# Substitutions in a minibinder against a Ceratobasidium ABM domain-containing protein

Target, from Ceratobasidium sp. AG-Ba: MDTNLENLKGKIILHGHITAKEGQAERLQGLAKDIHDYALAGNEPGCLAHKLCRNGNDFLVFEEFASVEAVKAHRESPPFQAFLSEIEGGALSTGPPQMAFYEEV

Starting binder, 76 residues: GSLKERLLAALKRADERDEDQAMQWFWFFYQFFGSETLEKNLDDKDSPLAKFLRKYPDRFKKESPKFYEKFKKYFQ

Predicted starting complex, target first:
Amino acid sequence: MDTNLENLKGKIILHGHITAKEGQAERLQGLAKDIHDYALAGNEPGCLAHKLCRNGNDFLVFEEFASVEAVKAHRESPPFQAFLSEIEGGALSTGPPQMAFYEEV
Amino acid sequence: GSLKERLLAALKRADERDEDQAMQWFWFFYQFFGSETLEKNLDDKDSPLAKFLRKYPDRFKKESPKFYEKFKKYFQ
Repeated sequence: MDTNLENLKGKIILHGHITAKEGQAERLQGLAKDIHDYALAGNEPGCLAHKLCRNGNDFLVFEEFASVEAVKAHRESPPFQAFLSEIEGGALSTGPPQMAFYEEV
Repeated sequence: GSLKERLLAALKRADERDEDQAMQWFWFFYQFFGSETLEKNLDDKDSPLAKFLRKYPDRFKKESPKFYEKFKKYFQ
């Protein structure tokens, strides 16, 4: 997928999905919920919307950010870094989030 | 190490066990850091990303014809 941040301007819409390995969905949900709660608790004023969704082992996030800078701040947040640390070992999920980024029209 | 080094290590570990996961880590790296950073890594033919890209040319072409055409010189 060839959508990324580098040429986008203004408000950013993104979606991502990730699949938990068998038996790991509750742990993955907890880590993803920490990201969600941190962003919406006033820690990220540029995070305008964040919807975390689940169907079985599959998770969808739909997010809106005021700018590319807000997306970068989101990715640098402590719970996002903790999430990356948990998934990079390969035991929690079938892979990293599969992400796509869009401008709002 | 740095976030770039950690994600590259994740790609290498996945490639030892699960080609599908390794491809997903490649796409995550590209989307996370962008085209300029990817090109800098691919310009070094001995880099993990360059080696990985040349290992799976048909898969890259199938998964993203746009990517394959844009980065075609790195598959040669």

The site comprised the target's N-terminus, a helical surface spanning Arg75 to Gly89, and a loop and strand from Thr94 to Phe101. Binder helix 1 lay against target Ser85 and Glu88, helix 2 reached across Leu84, Pro96 and Met99, and helix 3 met Glu6.

All structures and binding effects were computed, and none was measured. Each variant was made from, and compared with, the baseline: the best design up to that point.

## Arg13 to His, Phe28 to Trp, Tyr30 to Lys

These substitutions were predicted to be unfavorable for binding. Trp28 added contacts with target Phe80 and the Pro97 backbone. However, His13 traded a hydrogen bond to the target's Glu88 backbone for packing against Gly89, and Lys30 lost hold of target Asp2. The losses may have outweighed the gain.

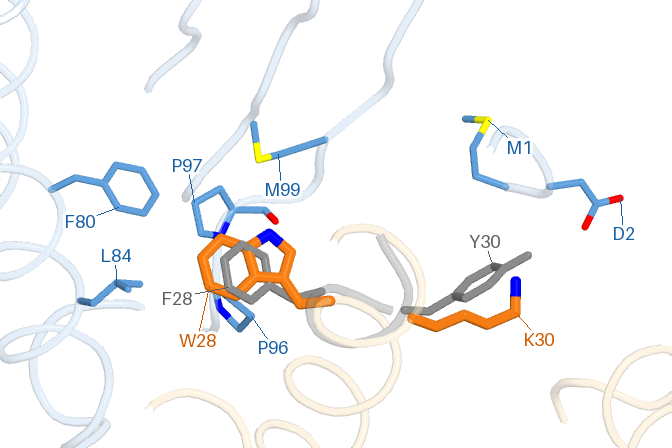
Phe28 to Trp and Tyr30 to Lys near target Asp2, Phe80 and Pro97, with old side chains gray, new ones orange and target residues blue. Throughout, dashed lines are the polar contacts of just the one model drawn; only those that persist from model to model count as bonds in the text.

## Arg6 to Lys

The Lys6 variant kept its predicted affinity. Lysine preserved the hydrogen bond to target Ser85 and lay against Glu88 without arginine's salt bridge, suggesting that this bridge was dispensable here. The baseline retained Arg6.

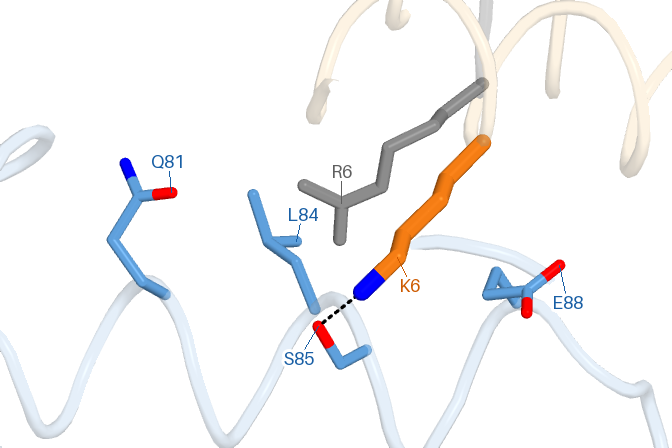
Arg6 to Lys beside target Ser85 and Glu88.

## Arg17 to Gln, Gln24 to Phe, Trp27 to Ile

This variant showed essentially unchanged binding in the model and was not adopted. Phe24 reached target Gln98 as well as Pro96, Ile27 settled against Met1, and Gln17 gave up a marginal contact with Gly89. The extra packing brought no evident net benefit.

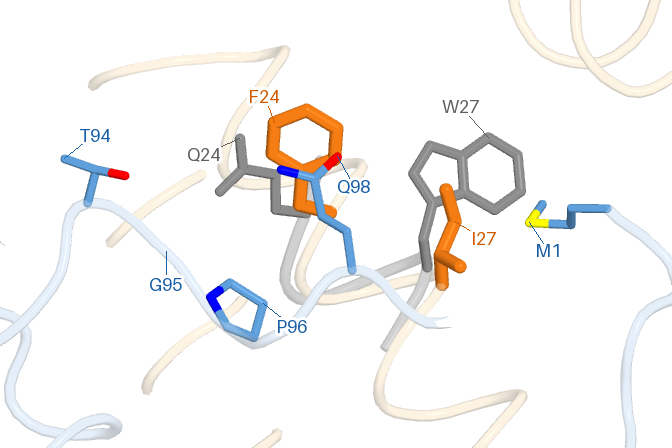
Gln24 to Phe and Trp27 to Ile near target Met1, Pro96 and Gln98.

## Arg6 to Tyr, Gln24 to Arg, Lys70 to Arg

The computed verdict on this combination was reduced binding. Tyr6 rested on target Ser85 but lost both the hydrogen bond to it and the Glu88 salt bridge. Arg24 still met target Pro96, and Arg70 remained peripheral. Unlike lysine, tyrosine removed the positive charge beside Glu88, a plausible but unisolated cause.

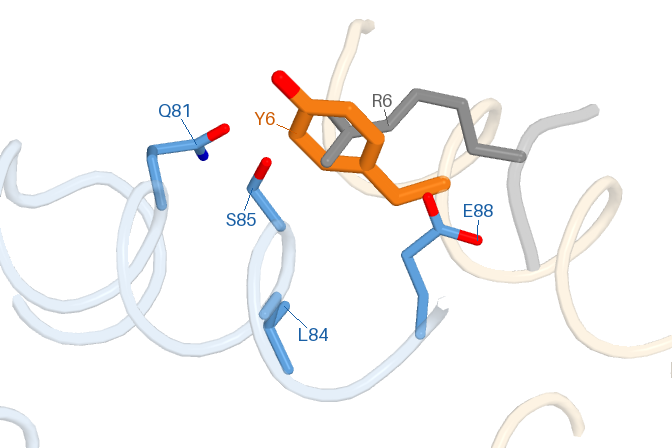
Arg6 to Tyr beside target Ser85 and Glu88.

## Trp25 to Tyr

The predicted effect of Tyr25 was detrimental. On helix 2, tryptophan had covered target Ile87, Glu88 and Pro96. Tyrosine hydrogen-bonded to the Ile87 backbone but packed only against Pro96, so the broad indole surface appeared more valuable than the new polar bond.

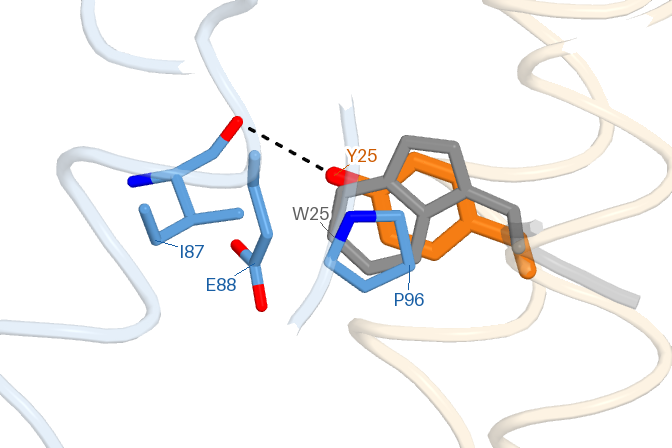
Trp25 to Tyr among target Ile87, Glu88 and Pro96.

## Leu3 to Tyr, Gln24 to Asp, Phe32 to Tyr

This variant was modelled as about equal to the baseline, which stayed in place. Asp24 and Tyr32 preserved their predecessors' contacts, while Tyr3 lost a faint one with target Leu84. Binder Arg6 shifted from target Ser85 to Gln81 and Leu84, and binder Ala10 left Glu88.

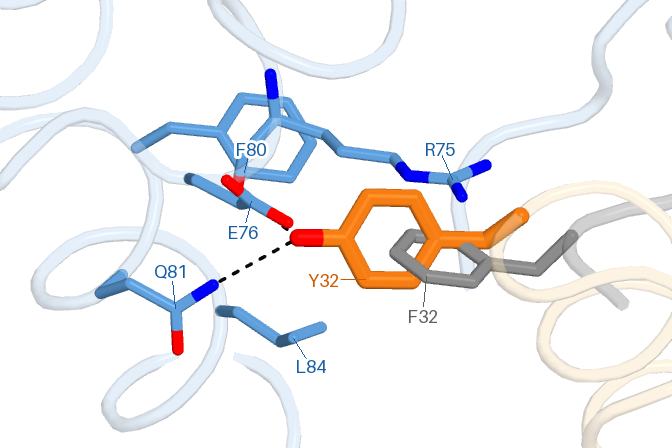
Phe32 to Tyr near target Arg75, Phe80 and Gln81.

## Arg6 to Lys, Ala10 to Met, Arg13 to Phe

These helix 1 substitutions were predicted to be unfavorable. Met10 packed against target Glu88 as alanine had, but Phe13 lost the bond to its backbone, and binder Trp25 also lost contact with it. Since Lys6 alone had been neutral, the other two substitutions were the likelier causes.

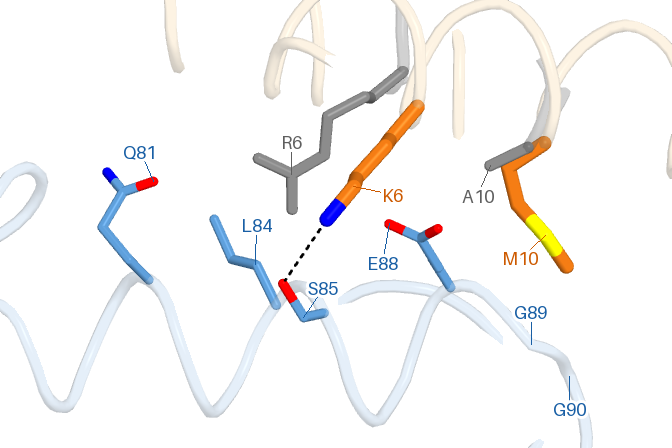
Arg6 to Lys and Ala10 to Met near target Ser85 and Glu88.

## Leu7 to Met, Gln21 to Glu, Trp27 to Phe

This variant gained greatly in predicted affinity and became the baseline. Flexible Met7 reached target Leu84, adding hydrophobic contact where leucine had made no lasting one. Glu21 stayed against target Thr94 and Gly95 without glutamine's hydrogen bond, and Phe27 still only grazed Met1. Binder Gln31 gained a backbone bond to target Arg75. Met7 offered a plausible explanation, but was never tested alone.

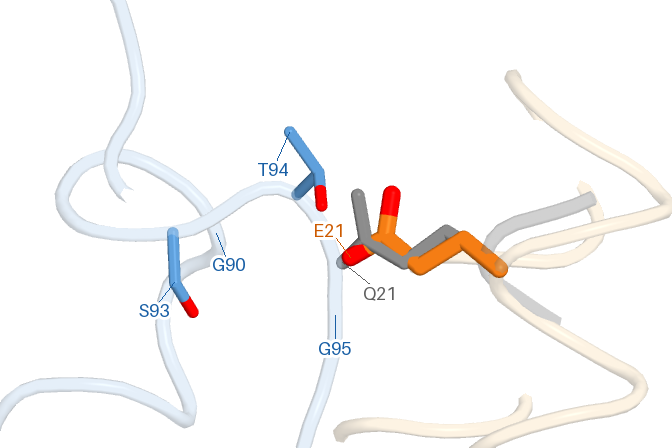
Gln21 to Glu beside target Thr94 and Gly95.

## Trp25 to Tyr, Pro65 to Val, Lys70 to Arg

This variant showed sharply reduced binding in the model. Tyr25 again gave up packing on target Ile87 and Glu88, and binder Arg6 and Arg13 lost Glu88 too. Val65 stayed off the interface. A new salt bridge from Arg70 to target Asp2 apparently could not compensate.

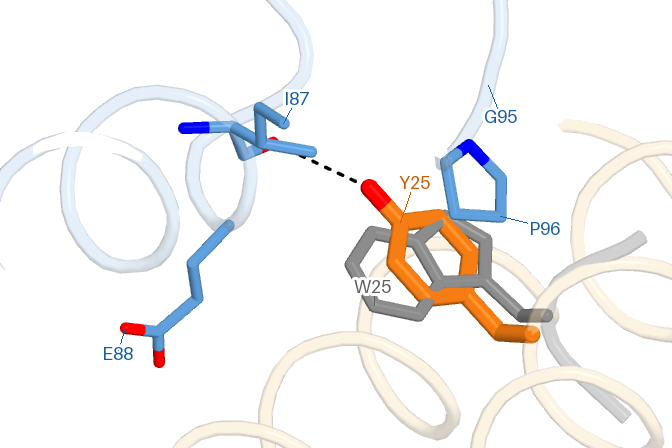
Trp25 to Tyr near target Ile87, Glu88 and Pro96.

## Glu21 to Arg, Trp25 to Phe, Ser35 to Glu

The computed verdict was greatly reduced binding. The binder could not be placed reliably, so its new contacts were unknown. Glu35 may have been repelled by target Glu6, serine's former hydrogen-bond partner, while Phe25 shrank the ring and Arg21 reversed a charge.

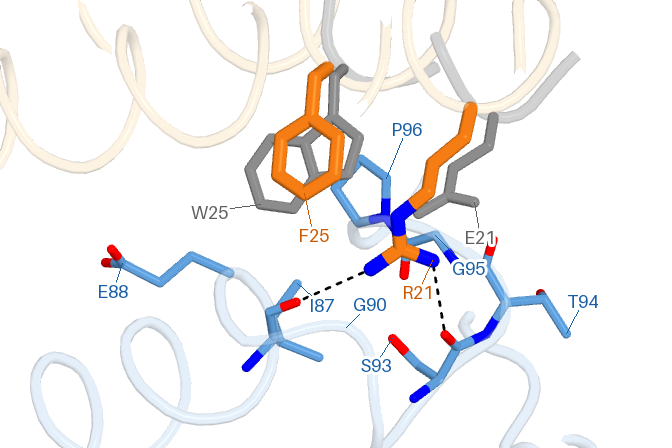
Glu21 to Arg and Trp25 to Phe, with target Ile87, Glu88, Thr94 and Pro96.

## Ala10 to Ile, Glu21 to Asp, Phe67 to Ala

The predicted effect was strongly detrimental. The shorter Asp21 no longer held target Thr94 and Gly95. Ile10 still met target Glu88, but binder Leu3 and Met7 came off Leu84, perhaps because the branched side chain displaced helix 1. Ala67 remained marginal at target Asp2. New polar contacts, including a salt bridge from binder Arg13 to Glu88, did not rescue the variant.

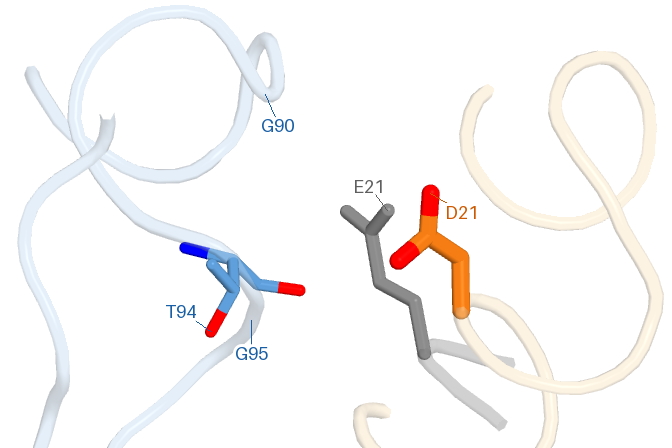
Glu21 to Asp beside target Thr94 and Gly95.

## Leu3 to Arg

The Arg3 variant was predicted to be a stronger binder and became the baseline. Leucine had packed only against target Leu84. Arginine kept that contact, hydrogen-bonded to the side chain and backbone of Gln81, and formed a salt bridge with Glu88. Its long aliphatic stem and charged tip seemed to suit this mixed surface, although binder Arg6 lost target Ser85 and binder Phe32 lost Phe80.

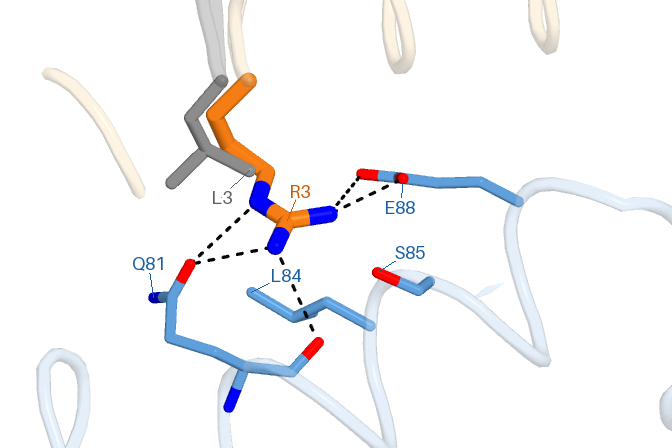
Leu3 to Arg among target Gln81, Leu84 and Glu88.

## Glu21 to Val, Phe32 to Tyr, Asn41 to Val

This set was neutral for predicted binding and was not retained. The Tyr32 hydroxyl added a hydrogen bond to target Gln81, whereas Val21 only brushed Thr94 and Gly95. Position 41 stayed clear of the target. A small gain and loss may have cancelled.

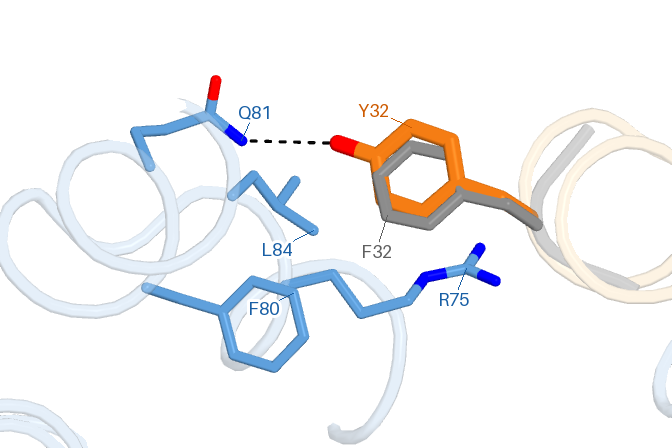
Phe32 to Tyr near target Arg75, Gln81 and Leu84.

## Phe27 to Thr, Phe32 to Tyr, Lys62 to Arg

This variant gained predicted affinity and became the baseline. Tyr32 again bonded to target Gln81, and Arg62 made no stable contact. Thr27 kept touching target Met1, which now also met binder Phe26, Tyr30 and Phe60. The smaller threonine may have let Met1 nestle among these rings, though its contribution was not isolated.

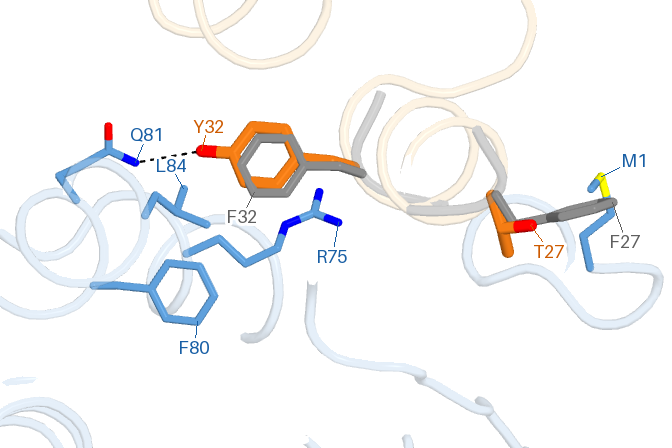
Phe27 to Thr and Phe32 to Tyr near target Met1, Arg75 and Gln81.

## Arg6 to Gly, Phe28 to Gly, Gln31 to Ala

This variant showed reduced binding in the model. Gly6 lost the salt bridge to target Glu88, Gly28 abandoned Leu84, Pro96, Pro97 and Met99, and Ala31 lost the Met99 backbone bond and Phe101 packing. Glycine may also have destabilized both helices.

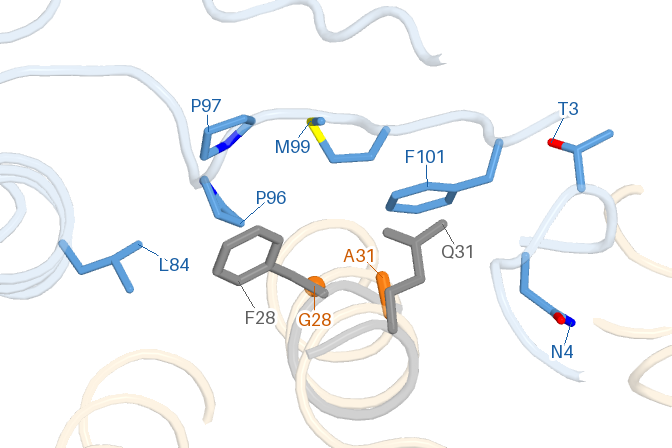
Phe28 to Gly and Gln31 to Ala near target Leu84, Pro96, Met99 and Phe101.

## Arg3 to Leu, Trp25 to Phe, Ser64 to Asp

The computed verdict was much weaker binding. Leu3 kept only target Leu84, and Phe25 lost Glu88, despite Asp64 gaining a bond to the Met1 backbone. Both losses agreed with the earlier single substitutions at positions 3 and 25.

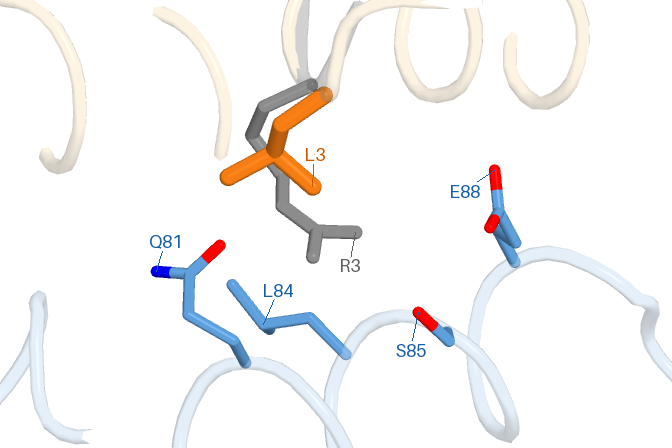
Arg3 to Leu among target Gln81, Leu84, Ser85 and Glu88.

## What the predictions favored

The best design carried Arg3, Met7, Glu21, Thr27, Tyr32 and Arg62. It had a confidently modelled interface and was predicted to bind far better than the start.

Final binder: GSRKERMLAALKRADERDEDEAMQWFTFFYQYFGSETLEKNLDDKDSPLAKFLRKYPDRFKRESPKFYEKFKKYFQ

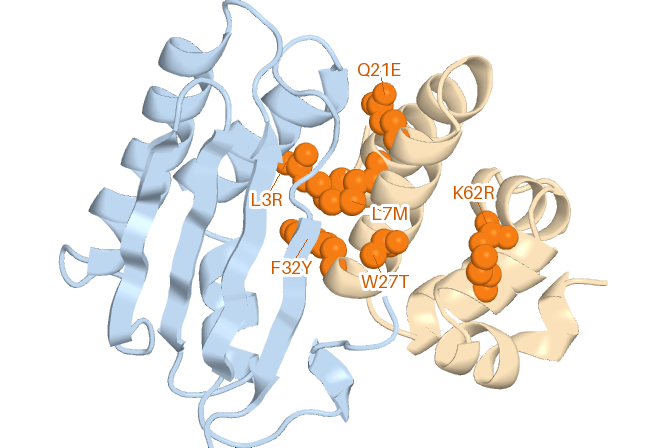
The final complex, with the target pale blue, the binder pale orange and side chains that differ from the start as orange spheres.

The clearest predicted preferences were for binder Arg3, bridging target Gln81, Leu84 and Glu88, and for binder Trp25, covering Ile87, Glu88 and Pro96. Combined substitutions gave less certain support to positive side chains at binder positions 6 and 13 near target Glu88, and to Met7 and an aromatic residue at 28 against the hydrophobic patch around Leu84. They also favored binder Glu21 along target Thr94 and Gly95, Gln31 and Tyr32 as hydrogen-bond partners for Met99 and Gln81, and a small residue at 27 with neighboring rings around Met1.

The predictions argued against smaller rings at binder position 25 and, more tentatively, against glycine at interface helix positions, bulk at position 10, or an acidic residue facing target Glu6. Added hydrogen bonds generally did not make up for lost packing around target Leu84 and Glu88.